# Shaping a minibinder for a plasmid stabilization protein

The target is a plasmid stabilization protein from Pseudomonadota, or possibly one domain of it. Its binding site is mostly helical, with a strand alongside, and mixes hydrophobic side chains with charged ones, many of them arginines.

Target sequence: MRFRQLRGAIRDLDEALVHYARIHATLVRSLADEVGVARQRIGEQPDAWHPLGAGLRRYVLRRFPYTIIYRADPEEIVIVAYAHQRRRPGFWRNRLRTDE

The binder has 94 residues and meets this site with its second and third helices.

Starting binder: SAEELKKIIKKFVEEIIDAIKSGDIDEEEIREAAWKLIEAIQKLGGENKALEANFLAAQIIVVLKKSKNKKSKNIIEKLIKKLERIVEDVIENQ

The predicted pose of the binder on its target:
């Protein structure tokens, strides 16, 4: 299963990594590992995670206050956001209009 | 294109080197250069390599902002070499 990250998702992940690196360097590795595991699980079973409607789903990280928002298209998984739980719900919806 | 990716990584590395030399760090400019690089890696080399590049770029930015002493410069140089190897691998598989 092929993955693609929207530009906003790339920025979300960079912001999270920089944030945790400022707290403690080992948290960067921990976050990176958990994101990698989450993406593997999403790729193996794209339809196993909580539906949000309109082909969108979410995967909640266990150790970090982030949720991966994604859309499972026929040939690829599109990562829409790495959403911090304190962000305004649905802040990422505008990204779907510019998905190209 | 592979030629575009070569230009993008060169520009990112130049931004880091210039920041080290000048002591003047424009974090927003450097992060935008990193995002362009990560997006280009994703387009040509896939999302796994882009994720790895994202992790490396974030580490470079944090170390760069922390200190410009000799130890930090060595760490940044090692991280840049890892990022360049990702790009080389992506280009070789075109």
């Amino acid at each position: 299963m092929r993955f693609r990250q929207l530009r906003g998702a790339i920025r979300d992940l960079d912001e999270a990594l920089v944030h945790y690196a400022r707290i403690h360097a080992t948290l960067v590795r921990s976050l990176a590992d958990e994101v990698g595991v989450a993406r593997q699980r999403i790729g193996e079973q794209p339809d196993a995670w909580h539906p949000l409607g309109a082909g969108l789903r979410r995967y909640v990280l266990r150790r970090f206050p982030y949720t991966i928002i994604y859309r499972a298209d026929p040939e690829e998984i599109v990562i829409v956001a790495y959403a911090h739980q304190r962000r305004r719900p649905g802040f990422w919806r505008n990204r779907l209009r510019t998905d190209e | 294109s592979a030629e575009e990716l070569k230009k993008i990584i060169k520009k990112f590395v130049e931004e880091i080197i210039d920041a080290i030399k000048s002591g003047d760090i424009d974090e927003e400019e450097i992060r935008e250069a990193a995002w362009k690089l990560i997006e280009a890696i994703q387009k040509l080399g896939g999302e796994n390599k882009a994720l790895e590049a994202n992790f490396l770029a974030a580490q470079i930015i944090v170390v760069l902002k922390k200190s410009k002493n000799k130890k930090s410069k060595n760490i940044i140089e090692k991280l840049i070499k890892k990022l360049e190897r990702i790009v080389e691998d992506v280009i070789e598989n075109q």

All structures and binding effects described here are computed predictions, and experiments might show something different. Each mutant is made from the parent sequence, meaning the best design up to that point, and is compared with it. Replacements are always in the binder.

## The charged border of the site

What happens with K36E in helix 2 and K65E in helix 3? Neither lysine has a lasting contact with the target. Predicted binding is greatly improved, and this mutant becomes the parent sequence. E65 forms a salt bridge with target R22, while E36 finds no partner. Binder R31 also ends up near R22, a like charge. The new bridge is a plausible source of the gain, though both replacements could help by making the binder more negative opposite an arginine-rich surface.

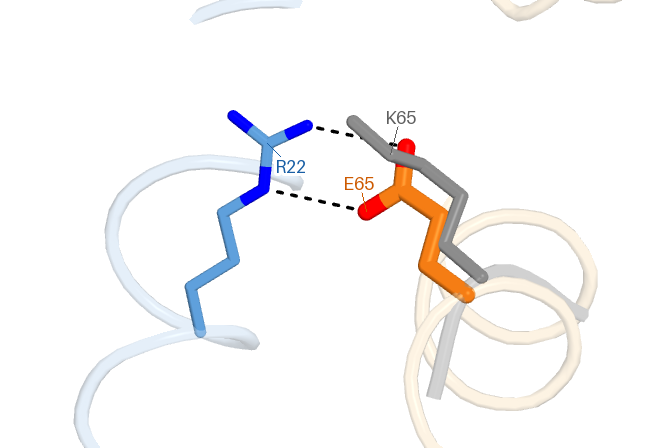
K65E beside target R22, with the old side chain in gray, the new one in orange and the target in blue. Throughout, dashed lines are the polar contacts of just the one model drawn; the text counts only contacts that most of the models share.

How does W35F fare? Binder W35, in helix 2, lies against target R11 and D14 and hydrogen-bonds to D14. The replacement is expected to hurt, so W35 stays. F35 rests against target R7, I10 and R11, while binder R31 reaches target V18 and binder E32 pairs with target R11. Phenylalanine cannot donate a hydrogen bond to D14, which may matter in this parent sequence.

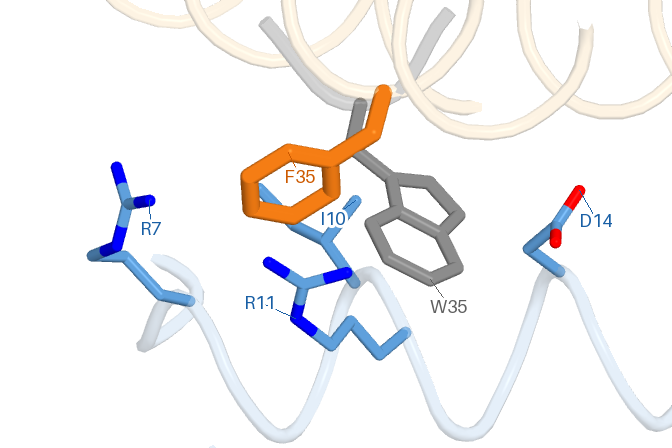
W35F among target R7, I10, R11 and D14.

What about W35E together with E47H? W35 again starts against target R11 and D14, while E47, in helix 3, touches target F3 and Q5 and forms a salt bridge with R39. This mutant is less likely to bind, by the model, and is set aside. Binder E35 and E28 both pair with target R11, and H47 touches target F3 and hydrogen-bonds to R39. The new charge pairs may not make up for losing the large ring and the R39 bridge.

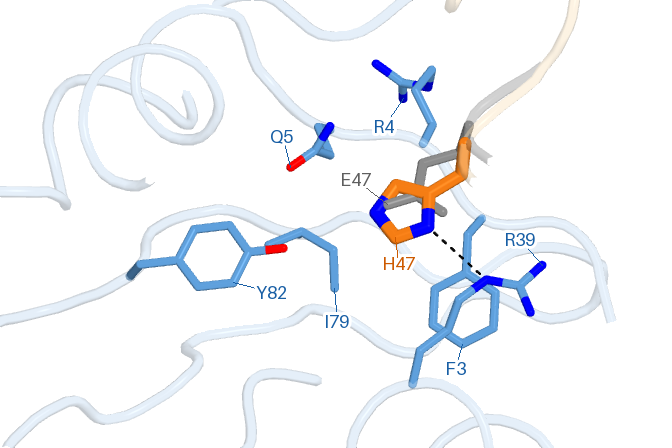
E47H with target F3, R4, Q5, R39, I79 and Y82.

## Helix 3 and the hydrophobic patch

What do F55L and V62A do? F55 sits against target A32, and V62 against target V18, A21 and R22. The pair is predicted to be helpful, and both enter the parent sequence. L55 reaches target V28 and R29 as well as A32, A62 stays on A21 and R22, and binder A58 now meets target V18. Smaller side chains may let the helix settle more snugly, but neither replacement can be credited alone.

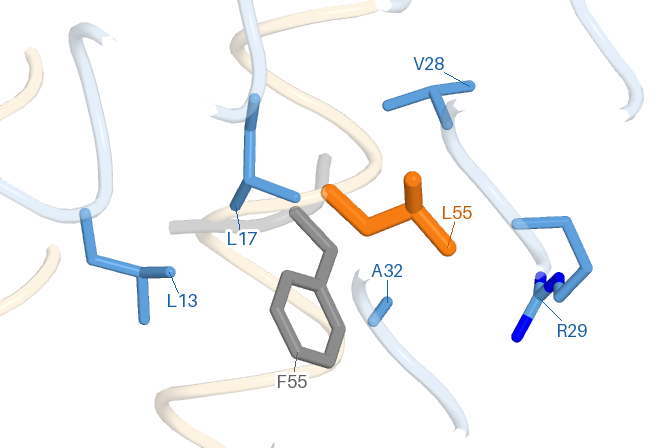
F55L with target L13, L17, V28, R29 and A32.

Does E52I make a difference? In this parent sequence, E52 has no consistent partner on the target. Predicted binding is sharply reduced, and the glutamate stays. The mutant cannot be placed reliably on the target, so there are no contacts to explain the loss. One possibility is that the negative charge attracts nearby target R29 even without steady contact.

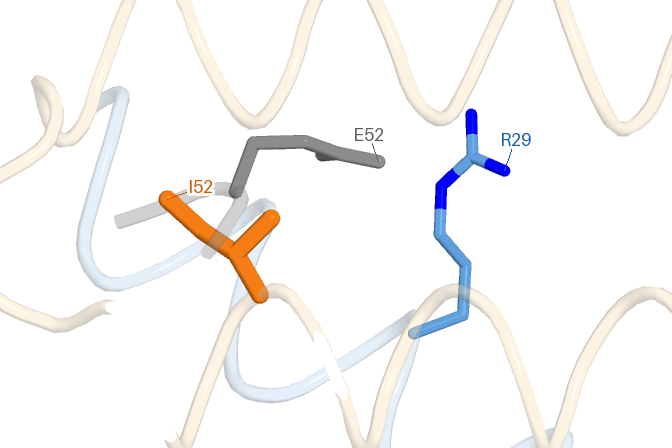
E52I near target R29.

How do L51T and E52Q play out? L51 lies against target V35 and R39, and E52 still lacks a steady partner. Together they are expected to hurt badly and are dropped. T51 hydrogen-bonds to R39 but loses the leucine's packing, Q52 makes no lasting contact, and binder L55 parts from target R29. Lost hydrophobic contact, lost charge or both could be responsible.

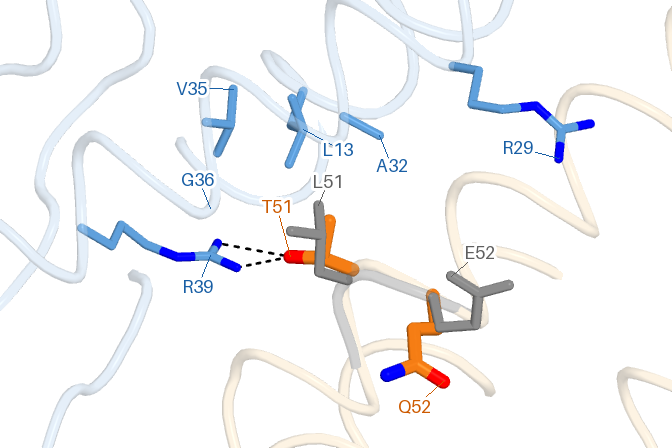
L51T and E52Q with target L13, R29, A32, V35, G36 and R39.

What follows from N54Y with L55F? N54 touches target L17, and L55 touches target V28, R29 and A32. By the model, this mutant is far less likely to bind, so the parent sequence stands. No dependable bound arrangement emerges. Adjacent aromatic rings may crowd the interface. Earlier designs accommodate F55, which casts suspicion on the tyrosine, but it is not tested alone.

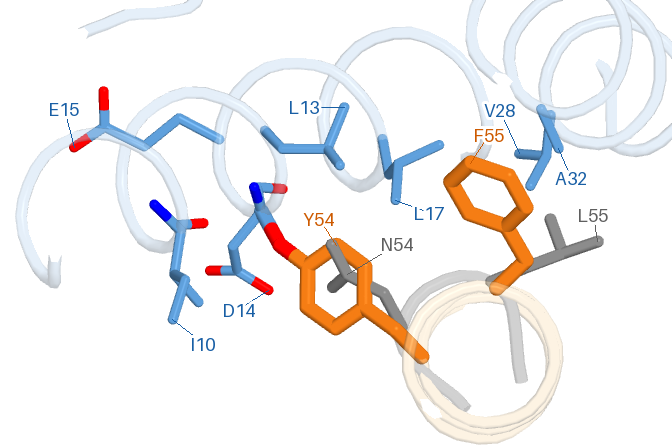
N54Y and L55F with target I10, L13, D14, E15, L17, V28 and A32.

## Helix 2 beside the target's strand

What is the effect of Q42D? Q42 lies against target R4 and Q5, with hydrogen bonds to both the backbone and side chain of Q5. The replacement is expected to help and is carried forward. D42 only grazes Q5, binder E47 loses its salt bridge to target R39, and binder L51 loses contact with that arginine. These contacts do not explain the gain, although another negative charge may suit the positive surroundings.

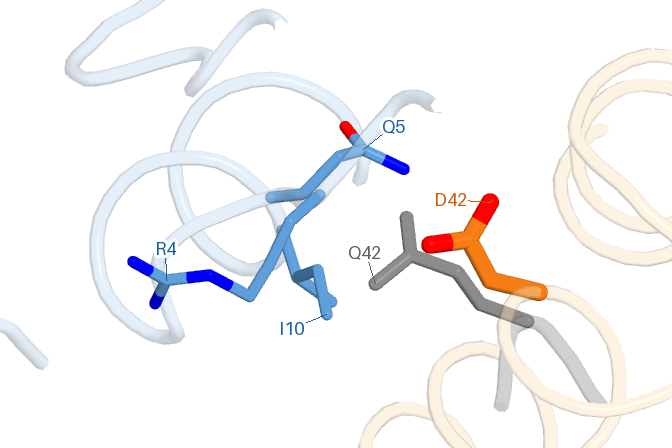
Q42D beside target R4, Q5 and I10.

And D42H at the same position? The aspartate has just that glancing contact with target Q5. Histidine is predicted to be very harmful, so D42 remains. H42 rests against target R4 and Q5, much as glutamine does, while binder R31 loses touch with target V18. Comparing glutamine, aspartate and histidine suggests that small size or negative charge counts for more here than contact with the strand.

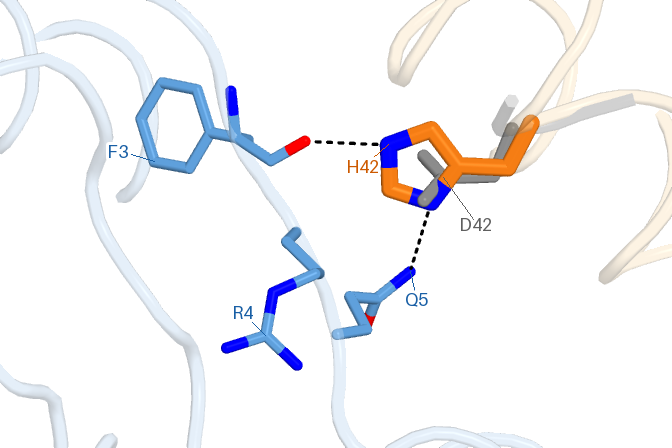
D42H beside target F3, R4 and Q5.

## The middle of the site and its flanking arginines

What comes of combining E52Q and A58S? In the current parent sequence, E52 forms a salt bridge with target R29, and A58 nestles against target L17 and V18. Predicted binding is much reduced, and neither is kept. Q52 loses the bridge, while S58 stays on L17 and trades V18 for a hydrogen bond to target D14. Binder E47, L51 and L55 also lose some packing. Either the missing charge or a hydroxyl on a hydrophobic patch could unsettle helix 3.

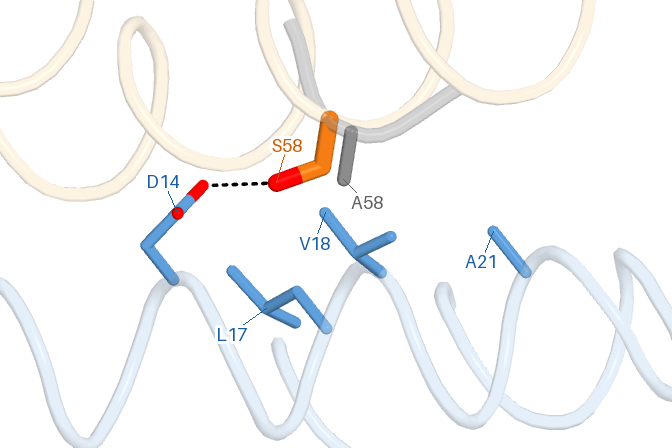
A58S with target D14, L17, V18 and A21.

How does the binder respond to E39Q and E65Y? E39, in helix 2, touches target I10 and pairs with R7, while E65 pairs with target R22. The mutant is much less likely to bind, by the model, and is discarded. Its position on the target is too uncertain to read contacts from. Neither new side chain can form a salt bridge, which is a likely cause, though their shares of the loss are unknown.

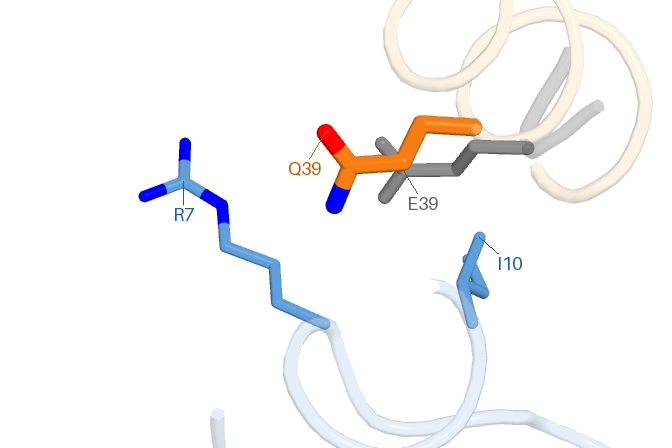
E39Q beside target R7 and I10.

What if E39D accompanies A58S? E39 starts against target R7 and I10, and A58 against target L17 and V18. This combination is predicted to be strongly harmful and is left behind. D39 still touches I10 but loses the R7 salt bridge, whereas S58 keeps the alanine's neighbors. Aspartate may be too short to deliver its charge to R7, but the polar serine could also contribute.

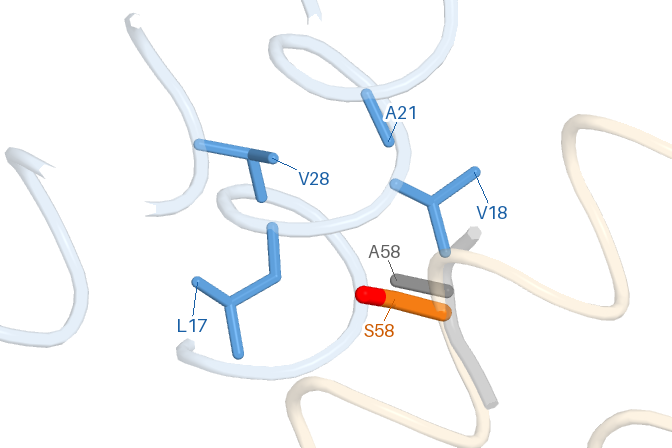
A58S with target L17, V18, A21 and V28.

Where do W35K and E52Y lead? W35 lies on target R11 and hydrogen-bonds to D14, and E52 pairs with target R29. They are expected to hurt severely, and the parent sequence is retained. The model finds no convincing placement for this mutant. Lysine could be repelled by target R7 and R11, and tyrosine removes the charge facing R29, so either may be at fault.

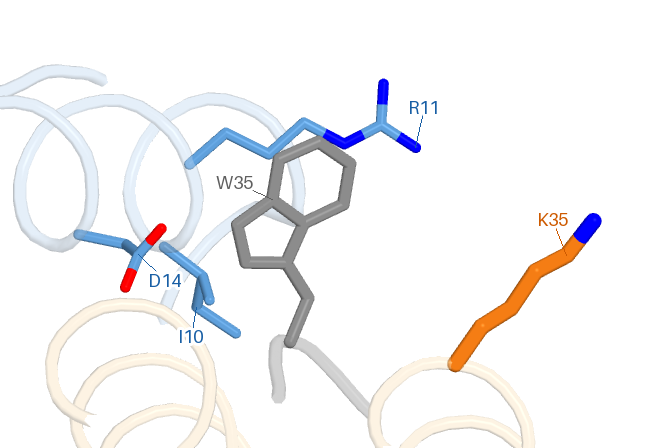
W35K, laid onto the parent sequence's pose, with target I10, R11 and D14.

What does A58I do by itself? The alanine's methyl group meets target L17 and V18. Predicted binding is greatly reduced, so A58 stays. Isoleucine touches the same residues, but contacts shift around it: binder R31 leaves target V18, binder L51 leaves target V35, and binder N54 gains a hydrogen bond to target D14. The branched side chain probably needs more room than this spot offers, despite being hydrophobic.

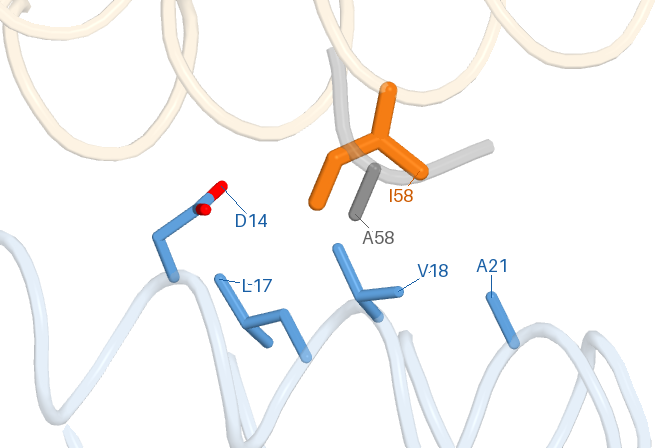
A58I with target D14, L17, V18 and A21.

## Along the target's helices

How does N54H compare? N54 rests against target L17. Predicted binding is essentially unchanged, and the parent sequence keeps its asparagine. H54 spreads across target I10, L13, D14 and L17 and hydrogen-bonds to D14, while binder L51 loses contact with target A32. That loss, or the cost of burying a polar ring, may offset the broader contact.

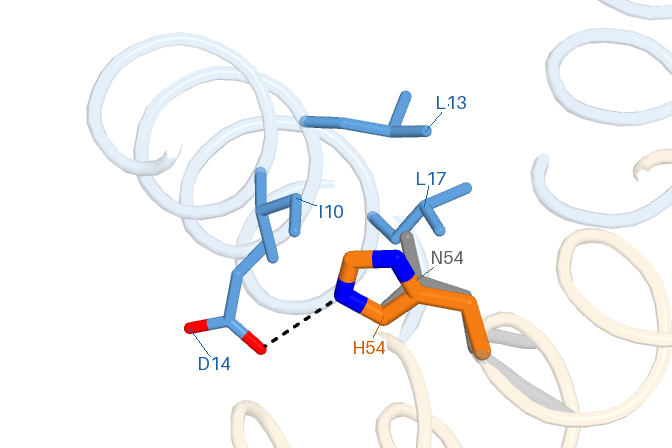
N54H among target I10, L13, D14 and L17.

What does W35F do now that the parent sequence carries F55L, V62A and Q42D? W35 still lies against target R11 and hydrogen-bonds to D14. This time the replacement is predicted to be helpful, and it is adopted. As before, F35 meets target R7, I10 and R11, and binder E32 pairs with R11. Now, however, binder N54 gains a hydrogen bond to target D14, and binder D42 touches target I10 as binder I38 and E39 leave it. N54 may make up for the tryptophan's lost bond, which could explain why the same replacement fares differently.

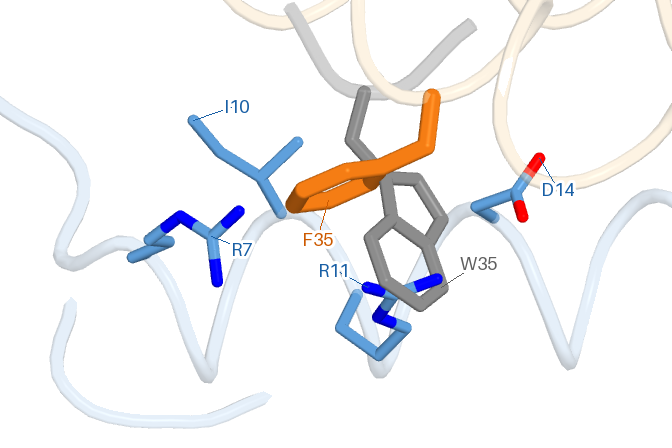
W35F in the later parent sequence, with target R7, I10, R11 and D14.

Does Q59M change anything? Q59, in helix 3, only brushes target A21, V28 and R29. The replacement is predicted to be harmless but brings no clear gain, so Q59 stays. Methionine skims the same residues, suggesting that this position is too peripheral for the swap to matter.

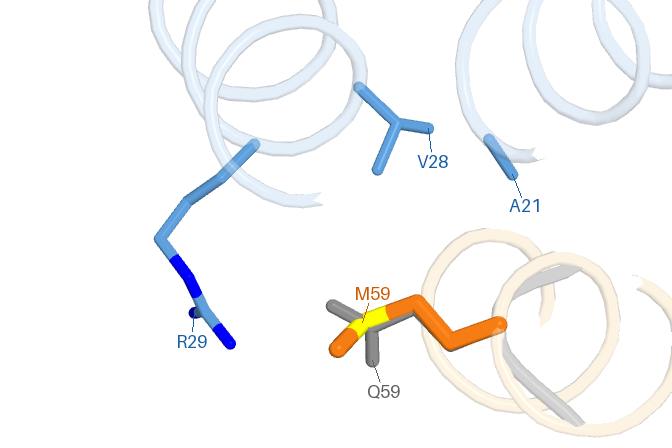
Q59M near target A21, V28 and R29.

## The resulting interface

The best design carries W35F, K36E, Q42D, F55L, V62A and K65E, and its predicted binding is far better than that of the starting binder. Its interface is modelled with confidence.

Final binder: SAEELKKIIKKFVEEIIDAIKSGDIDEEEIREAAFELIEAIDKLGGENKALEANLLAAQIIAVLEKSKNKKSKNIIEKLIKKLERIVEDVIENQ

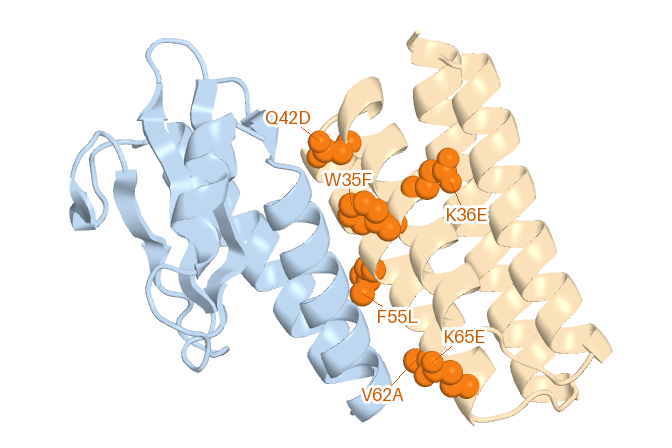
The whole final complex, with the target in pale blue, the binder in pale orange and side chains that differ from the start as orange spheres.

## What this target wants from a binder

The predictions favor acidic side chains facing the target's arginines. In the final design, binder E27 and E65 pair with target R22, binder E32 with target R11, and binder E39 with target R7. Binder R31 supplies the opposite pairing, with target D14. Glutamate also looks worth keeping at binder position 52: its bridge to target R29 appears only in some structures, yet every mutant replacing it fares far worse. At position 42, aspartate is favored over glutamine and histidine.

On binder helix 3, the predictions favor modest hydrophobic side chains. Leucines at 51 and 55 cover the region of target V28, A32 and R39, and alanines at 58 and 62 fit against target L17, V18 and A21. Binder position 54 accepts asparagine or histidine, either of which can hydrogen-bond to target D14. On helix 2, position 35 does best with an aromatic ring, and the choice between tryptophan and phenylalanine depends on the rest of the binder.

The clearest things to avoid, by the model, are isoleucine at binder positions 52 and 58 and histidine at 42. Evidence from paired replacements, which is less certain, also argues against a charge at 35, a shorter or neutral side chain at 39, polar side chains at 51 and 58, tyrosine at 65, and neighboring aromatic rings at 54 and 55.